# Editing a nanobody against a Clostridiales DUF448 protein

Our target is a DUF448 domain-containing protein from a Clostridiales bacterium: MTGKKVPMRTCIACRACKEKKDLLRIVKTNEGIVPDASGKLSGRGAYVCYDSVCVAKMKKTKALNRAFSCDVPESVYDGIEEAIKSENKS

Here is our starting nanobody: QVQLQESGGGLVQSGGSLRLSCAASRNISFFLIMGWYRQAPGNQRELVASILFFGDTNYVDSVKGRFTISRDIAENTVYLQMNSLNPEDTAVYYCKGLRTTRRGADEYWGKGTQVTVSS

Backbone model:
Amino acid sequence: MTGKKVPMRTCIACRACKEKKDLLRIVKTNEGIVPDASGKLSGRGAYVCYDSVCVAKMKKTKALNRAFSCDVPESVYDGIEEAIKSENKS
Amino acid sequence: QVQLQESGGGLVQSGGSLRLSCAASRNISFFLIMGWYRQAPGNQRELVASILFFGDTNYVDSVKGRFTISRDIAENTVYLQMNSLNPEDTAVYYCKGLRTTRRGADEYWGKGTQVTVSS
């Protein structure tokens, strides 16, 4: 699993362990719950694969609600789903 | 260079309304988060309201029901509608934009616009 200084994280949906750079970080900040490409935003992070199946499963199971211990509106899940689709253009 | 420019501040009587505008020098879809902060004399700058790239909004408790953040993507502008103003709302209001990339997180701030609410 670990190599030297290669940070690994677990996808919240499929539970695969991957390098942090290969997962989308989702962070709860005081300004809202957002995807964080930088990995540097302050706040509690959760990770999901850049895979529509994993994102759909995260949304269906409300995995972020448990990860952040709060109600996460469906609009936030929908926004993350759209962000992953938009990442393919960037 | 990305620039944010606030406008719409001024002097208003208690109970009145103001609408602040924040014009961006580029498409506001560039930002992950846009928001309004304020700083009163002797206080730290504090969050007032935020709008996320997918349109979701957040407010601090002291402004809920009175302030509305919104945006016009075609005009590259974010607004703060401020109703039922009271003297405690007196502050310099700043527009903030946040962008994240794999290289880091960048914050962009306007110069601020003064809002003064008289009794």

Let's look at the site, numbering each chain sequentially. Target Glu31 is surrounded by binder residues: Lys96 forms a salt bridge, Tyr37 adds a hydrogen bond, and Ser50 and Asn58 bond to its backbone. The binder's CDR1 loop covers target Val34 and Pro35, CDR2 reaches the helix carrying Ser75, Val76 and Gly79, and CDR3 meets the loop carrying Ser38 and Leu41.

Every structure and outcome here is computed, with nothing measured experimentally. Edits are always to the binder, and each mutant is compared with the current lead, initially our starting design.

## Phe54 to Ile, Thr100 to Trp

This mutant ranks far lower. In the current lead, Phe54 lies against the target helix and Thr100 against target Leu41. Tryptophan may crowd that loop, but the mutant cannot be placed reliably, and either edit could be responsible.

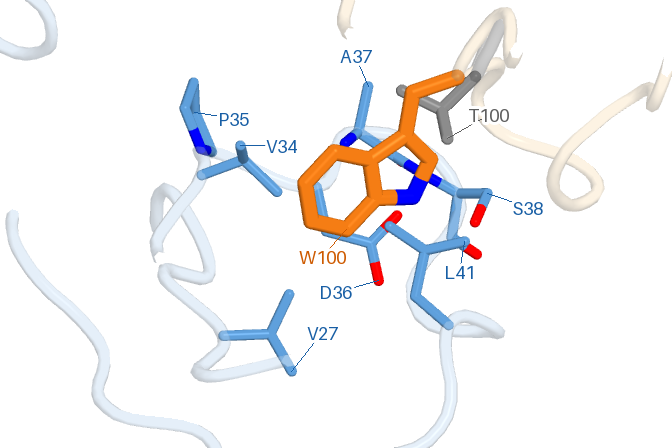
Thr100 to Trp, overlaid on the earlier pose near target Leu41, with the old side chain gray, the new orange and target residues blue. Here and below, any dashes link polar atoms that lie close in one sampled model; a bond that most other predictions lack is treated as absent in the text.

## Asp56 to Asn, Thr100 to Ser, Thr101 to Leu

Predicted binding is much weaker. The original residues meet target Ser75, Leu41 and Ser38, respectively. Without a dependable model of the mutant, we cannot tell which contact suffers.

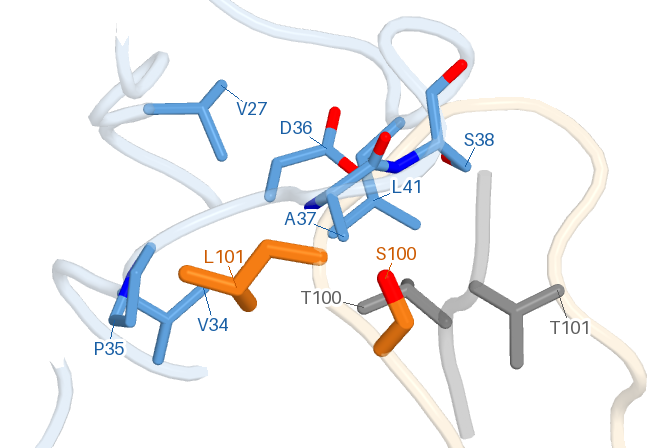
Thr100 to Ser and Thr101 to Leu, overlaid near target Ser38 and Leu41.

## Phe53 to Tyr, Gly104 to Ser

This pair ranks higher and becomes the current lead. Phe53 rested on target Pro35 and Gly79; tyrosine only grazes Gly79 and Ala83, while position 104 stays peripheral. Elsewhere, binder Asp56 gains target Val76, binder Arg103 gains a backbone hydrogen bond with target Lys40, and binder Leu32 loses target Pro35. These mixed shifts don't clearly explain the gain.

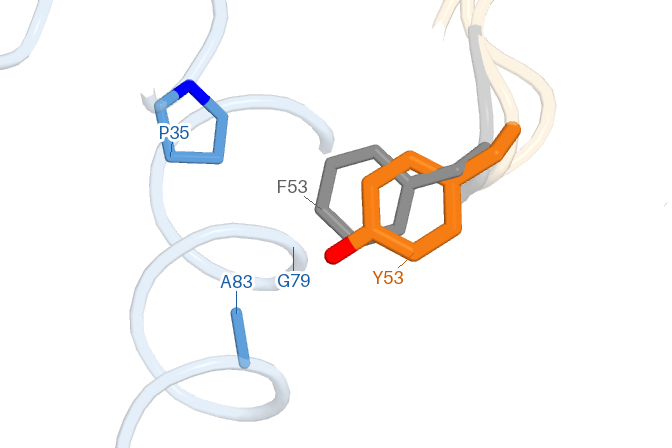
Phe53 to Tyr beside target Pro35, Gly79 and Ala83.

## Leu52 to Asp, Phe54 to Asn, Asp106 to Glu

Here predicted binding is greatly reduced, and no reliable complex emerges. Leu52 covered target Val34, Phe54 covered the helix, and Asp106 had no steady partner. Putting a charge against valine is a plausible cost.

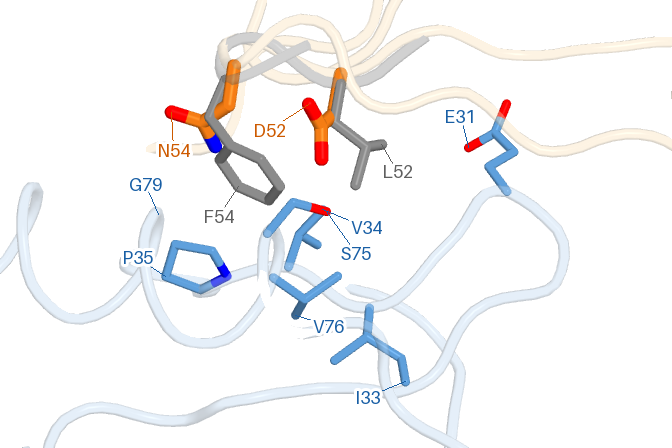
Leu52 to Asp and Phe54 to Asn, overlaid near target Val34 and Val76.

## Ile33 to His, Leu98 to Tyr, Arg102 to Leu

The mutant falls far below the current lead, its placement uncertain. Binder Ile33 and Leu98 supplied aliphatic contacts to target Val34 and Leu41, which polar rings may fit poorly. Leucine also cannot keep Arg102's salt bridge to target Glu87.

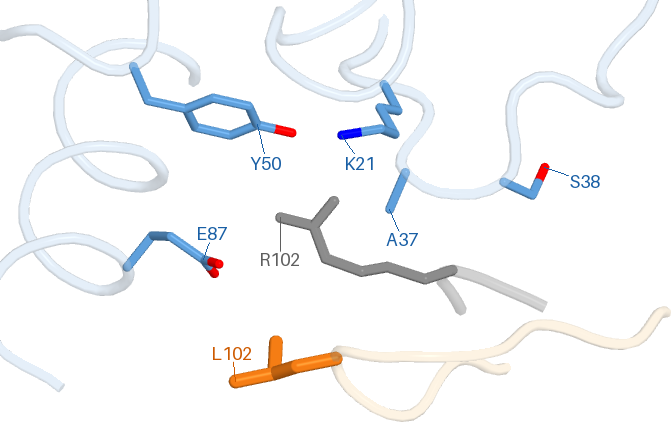
Arg102 to Leu, overlaid near target Tyr50 and Glu87.

## Ser50 to His, Arg103 to Tyr

We get much weaker predicted binding and no trustworthy pose. Ser50 bonded to the backbone of target Glu31, and Arg103 made a backbone bond with target Lys40. Histidine may be too large for the cluster around Glu31.

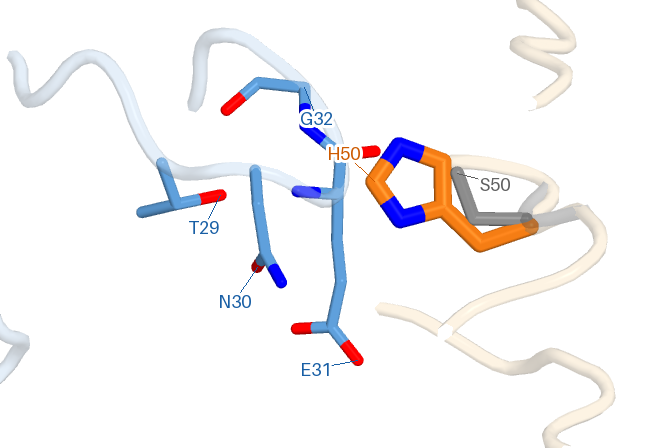
Ser50 to His, overlaid near target Asn30 and Glu31.

## Ser50 to Gly, Thr100 to Lys, Arg103 to Phe

These edits rank far lower. Glycine removes the hydroxyl facing target Glu31, lysine brings charge toward target Leu41, and phenylalanine replaces the arginine beside target Lys40. The modelled complex is too uncertain to separate these effects.

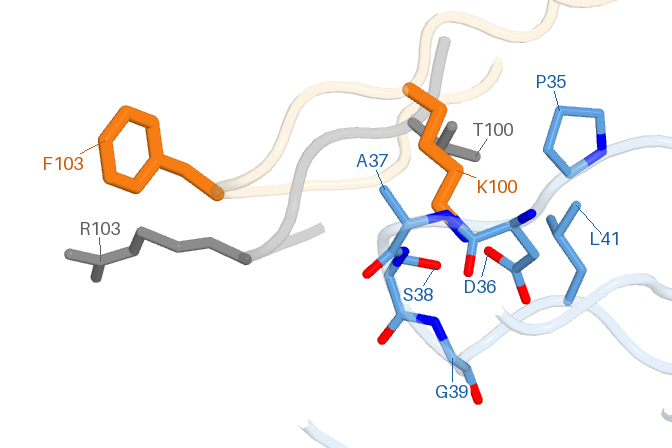
Thr100 to Lys and Arg103 to Phe, overlaid near target Ser38 and Leu41.

## Asp56 to Glu

Predicted binding is improved, and we carry this edit forward. Glutamate keeps the hydrogen bond to target Ser75 and trades contact with Val76 for Pro73, so its extra reach may help. Binder Arg102's salt bridge to target Glu87 disappears, suggesting that bridge is dispensable.

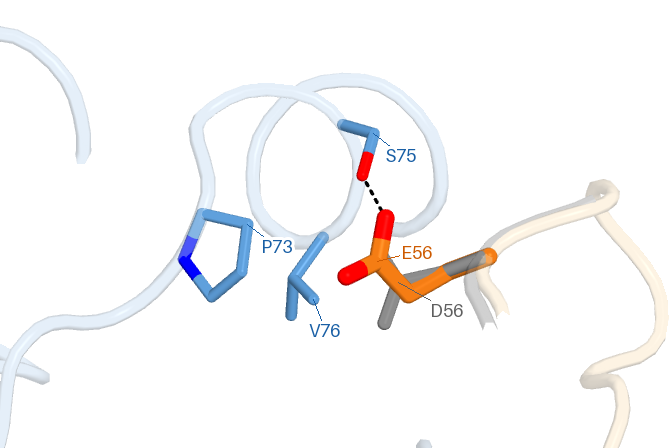
Asp56 to Glu beside target Pro73, Ser75 and Val76.

## Arg102 to Tyr

Predicted binding is essentially unchanged, so the current lead stays. Arginine now only brushes the target, and tyrosine likewise skims target Ala37 and Ser38. There seems little here to gain or lose.

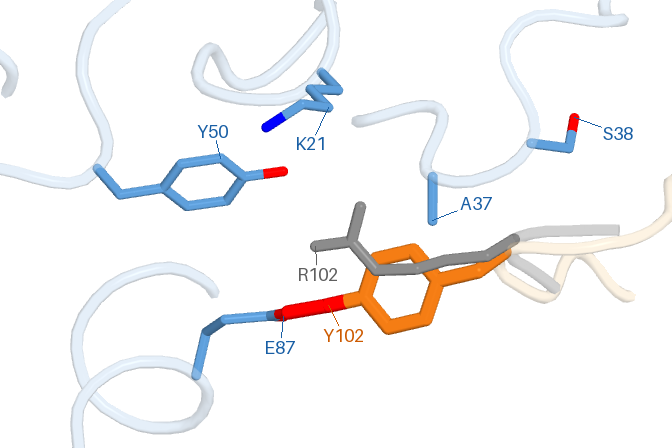
Arg102 to Tyr near target Ala37, Ser38 and Glu87.

## Tyr53 to Phe, Phe54 to Asn, Glu56 to Asp

This mutant ranks about level and is set aside. Position 53 gives up a hydrogen bond to target Gly79's backbone for more nonpolar contact. Position 54 does the opposite, exchanging helix packing for a bond to target Ser75's backbone. Asp56 still bonds to Ser75 but loses target Pro73. These trades may cancel.

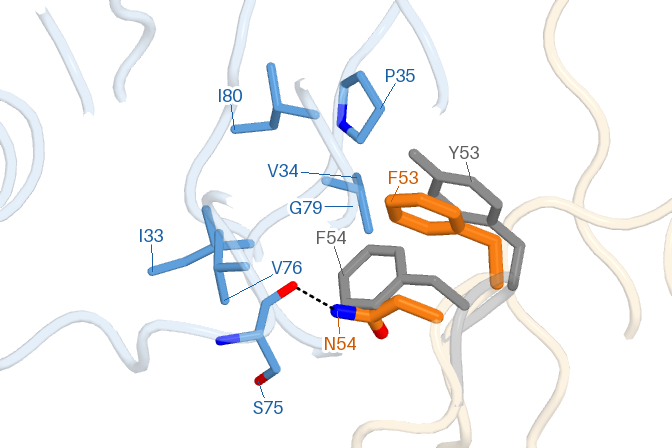
Tyr53 to Phe and Phe54 to Asn beside target Pro35, Ser75 and Gly79.

## Phe54 to Asn, Glu56 to Asp, Thr100 to Asn

Predicted binding is stronger, and all three edits enter the current lead. Asn54 and Asp56 again bond to target Ser75. Now look at position 100. Threonine simply rested against target Ser38 and Leu41. Asparagine keeps Leu41 and hydrogen-bonds to Asp36, Ser38 and the backbone of Ala37 and Ser38. An amide both donates and accepts hydrogen bonds, which suits this polar loop. That network probably contributes, although this mutant doesn't isolate it.

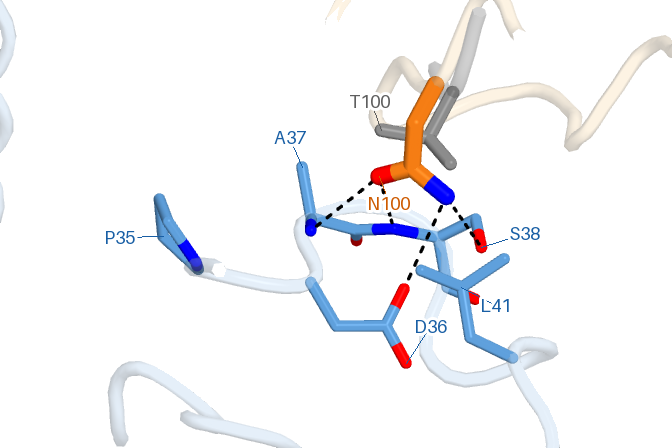
Thr100 to Asn beside target Asp36, Ala37, Ser38 and Leu41.

## Leu52 to Tyr, Tyr53 to Asp, Ser104 to Ala

Together, these sharply reduce predicted binding. Tyr52 keeps target Val34 and adds Val76 and a bond to target Ile33's backbone. But Asp53 loses tyrosine's hold on target Val34, Pro35 and Gly79, a nonpolar patch that probably disfavors charge. Position 104 remains marginal.

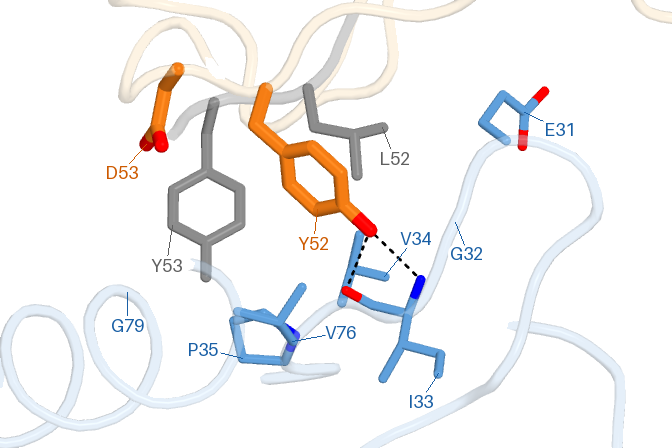
Leu52 to Tyr and Tyr53 to Asp near target Ile33, Val34 and Pro35.

## Leu52 to Phe, Tyr53 to Asn, Arg103 to Asn

This combination ranks far lower. Phe52 adds contact with target Glu31, neither new asparagine finds a steady partner, and binder Asn54 loses its bond to target Ser75. Losing the ring at 53 may hurt, but so may enlarging 52.

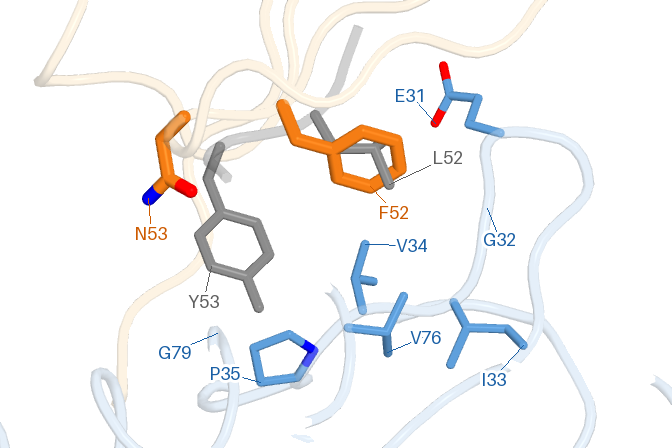
Leu52 to Phe and Tyr53 to Asn near target Glu31, Val34 and Pro35.

## Thr101 to Phe

With this edit alone, predicted binding is much weaker. Thr101 made a backbone-to-backbone hydrogen bond with target Ser38; phenylalanine merely grazes Ala37. So a side-chain edit can cost us a backbone bond, perhaps because the ring shifts the loop.

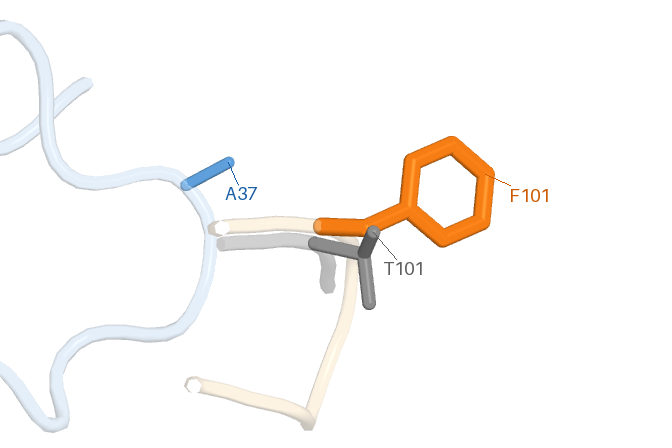
Thr101 to Phe beside target Ala37.

## Ser29 to Thr, Asn54 to Phe, Asn100 to Val

The mutant ranks lower. Binder position 29 has no steady contact either way. Phe54 swaps the bond to target Ser75 for nonpolar packing, while Val100 touches target Asp36 and Leu41 without asparagine's hydrogen bonds. Packing apparently fails to replace those polar contacts.

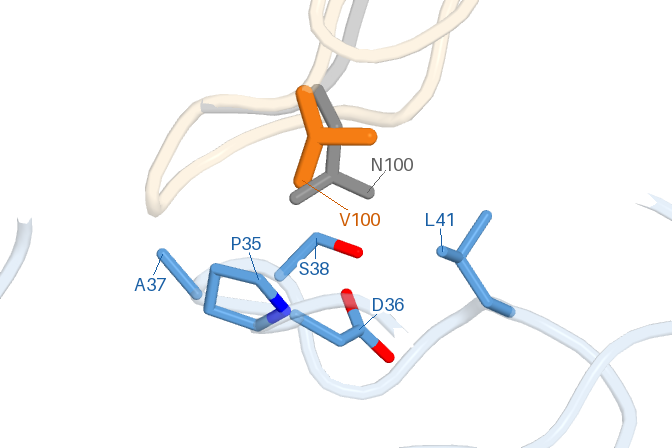
Asn100 to Val beside target Asp36, Ser38 and Leu41.

## Leu52 to Phe

Predicted binding is greatly reduced. Phenylalanine keeps leucine's contacts with target Gly32 and Val34 and reaches Glu31. But watch its neighbors: binder Ser50 loses Glu31, and binder Tyr53 loses Val34. The larger ring seems to displace them.

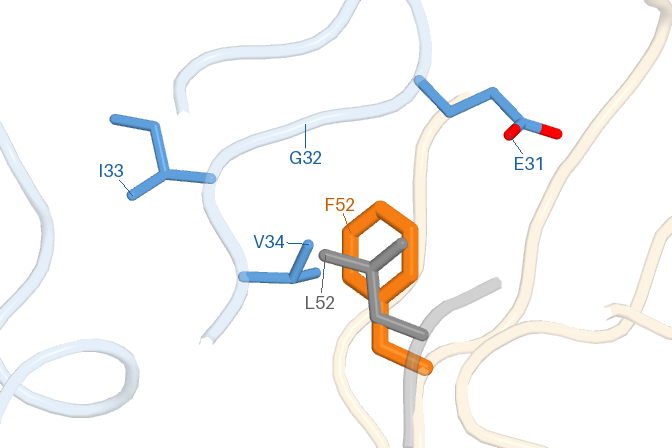
Leu52 to Phe beside target Glu31, Gly32 and Val34.

## Asn100 to Tyr

This edit ranks far below the current lead and leaves no dependable pose. Tyrosine probably cannot fit where the compact amide bonded to target Asp36, Ala37 and Ser38.

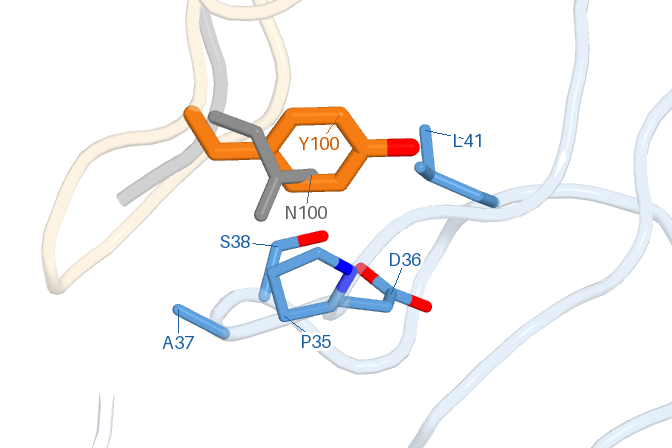
Asn100 to Tyr, overlaid near target Asp36, Ala37 and Ser38.

## Ser50 to Thr

Predicted binding stays about the same, and we keep serine. Both residues touch target Glu31 and bond to its backbone, suggesting that either small hydroxyl side chain will serve.

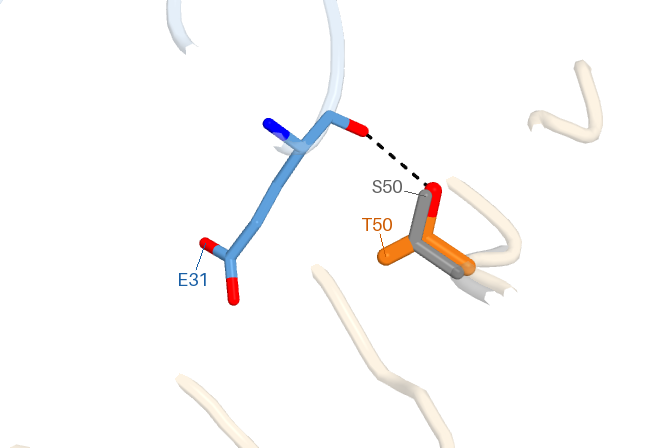
Ser50 to Thr beside target Glu31.

## What this target wants from a binder

Our best design carries Phe53 to Tyr, Phe54 to Asn, Thr100 to Asn and Gly104 to Ser, with position 56 back at aspartate. It ranks far higher than the start, and its predicted interface is confident.

Here is its sequence: QVQLQESGGGLVQSGGSLRLSCAASRNISFFLIMGWYRQAPGNQRELVASILYNGDTNYVDSVKGRFTISRDIAENTVYLQMNSLNPEDTAVYYCKGLRNTRRSADEYWGKGTQVTVSS

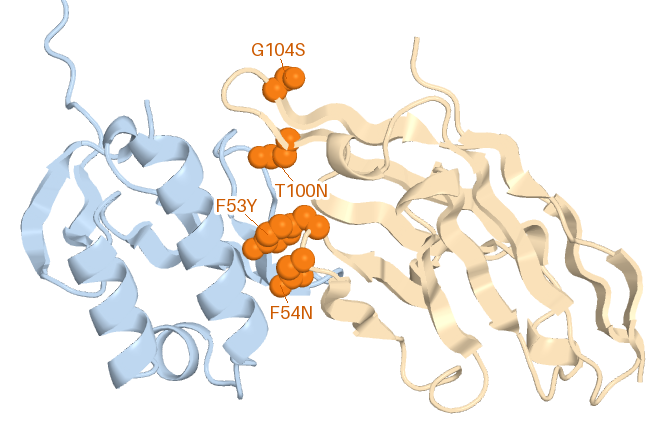
The final complex, with the target pale blue, the binder pale orange and side chains that differ from the start as orange spheres.

So what do the predictions favor? Around target Glu31, every lead retains binder Tyr37, Asn58 and the positive Lys96, although these were never edited. Beside them, position 50 accepts serine or threonine.

Over target Val34 and Pro35, the predictions favor leucine at binder position 52 and an aromatic ring at 53, supported by binder Leu32 and Ile33. At target Ser75, they accommodate hydrogen-bonding partners: asparagine at 54 and an acidic residue at 56.

Along the target loop from Asp36 to Leu41, they favor a compact amide at binder position 100, flanked by Leu98's packing and Thr101's backbone bond. Binder positions 102 and 104 seem less engaged.

The clearest things to avoid are aromatic rings at 52, 100 and 101, where single edits each sharply weaken predicted binding. Small polar residues at 53 also look unfavorable, though we see them only alongside other edits.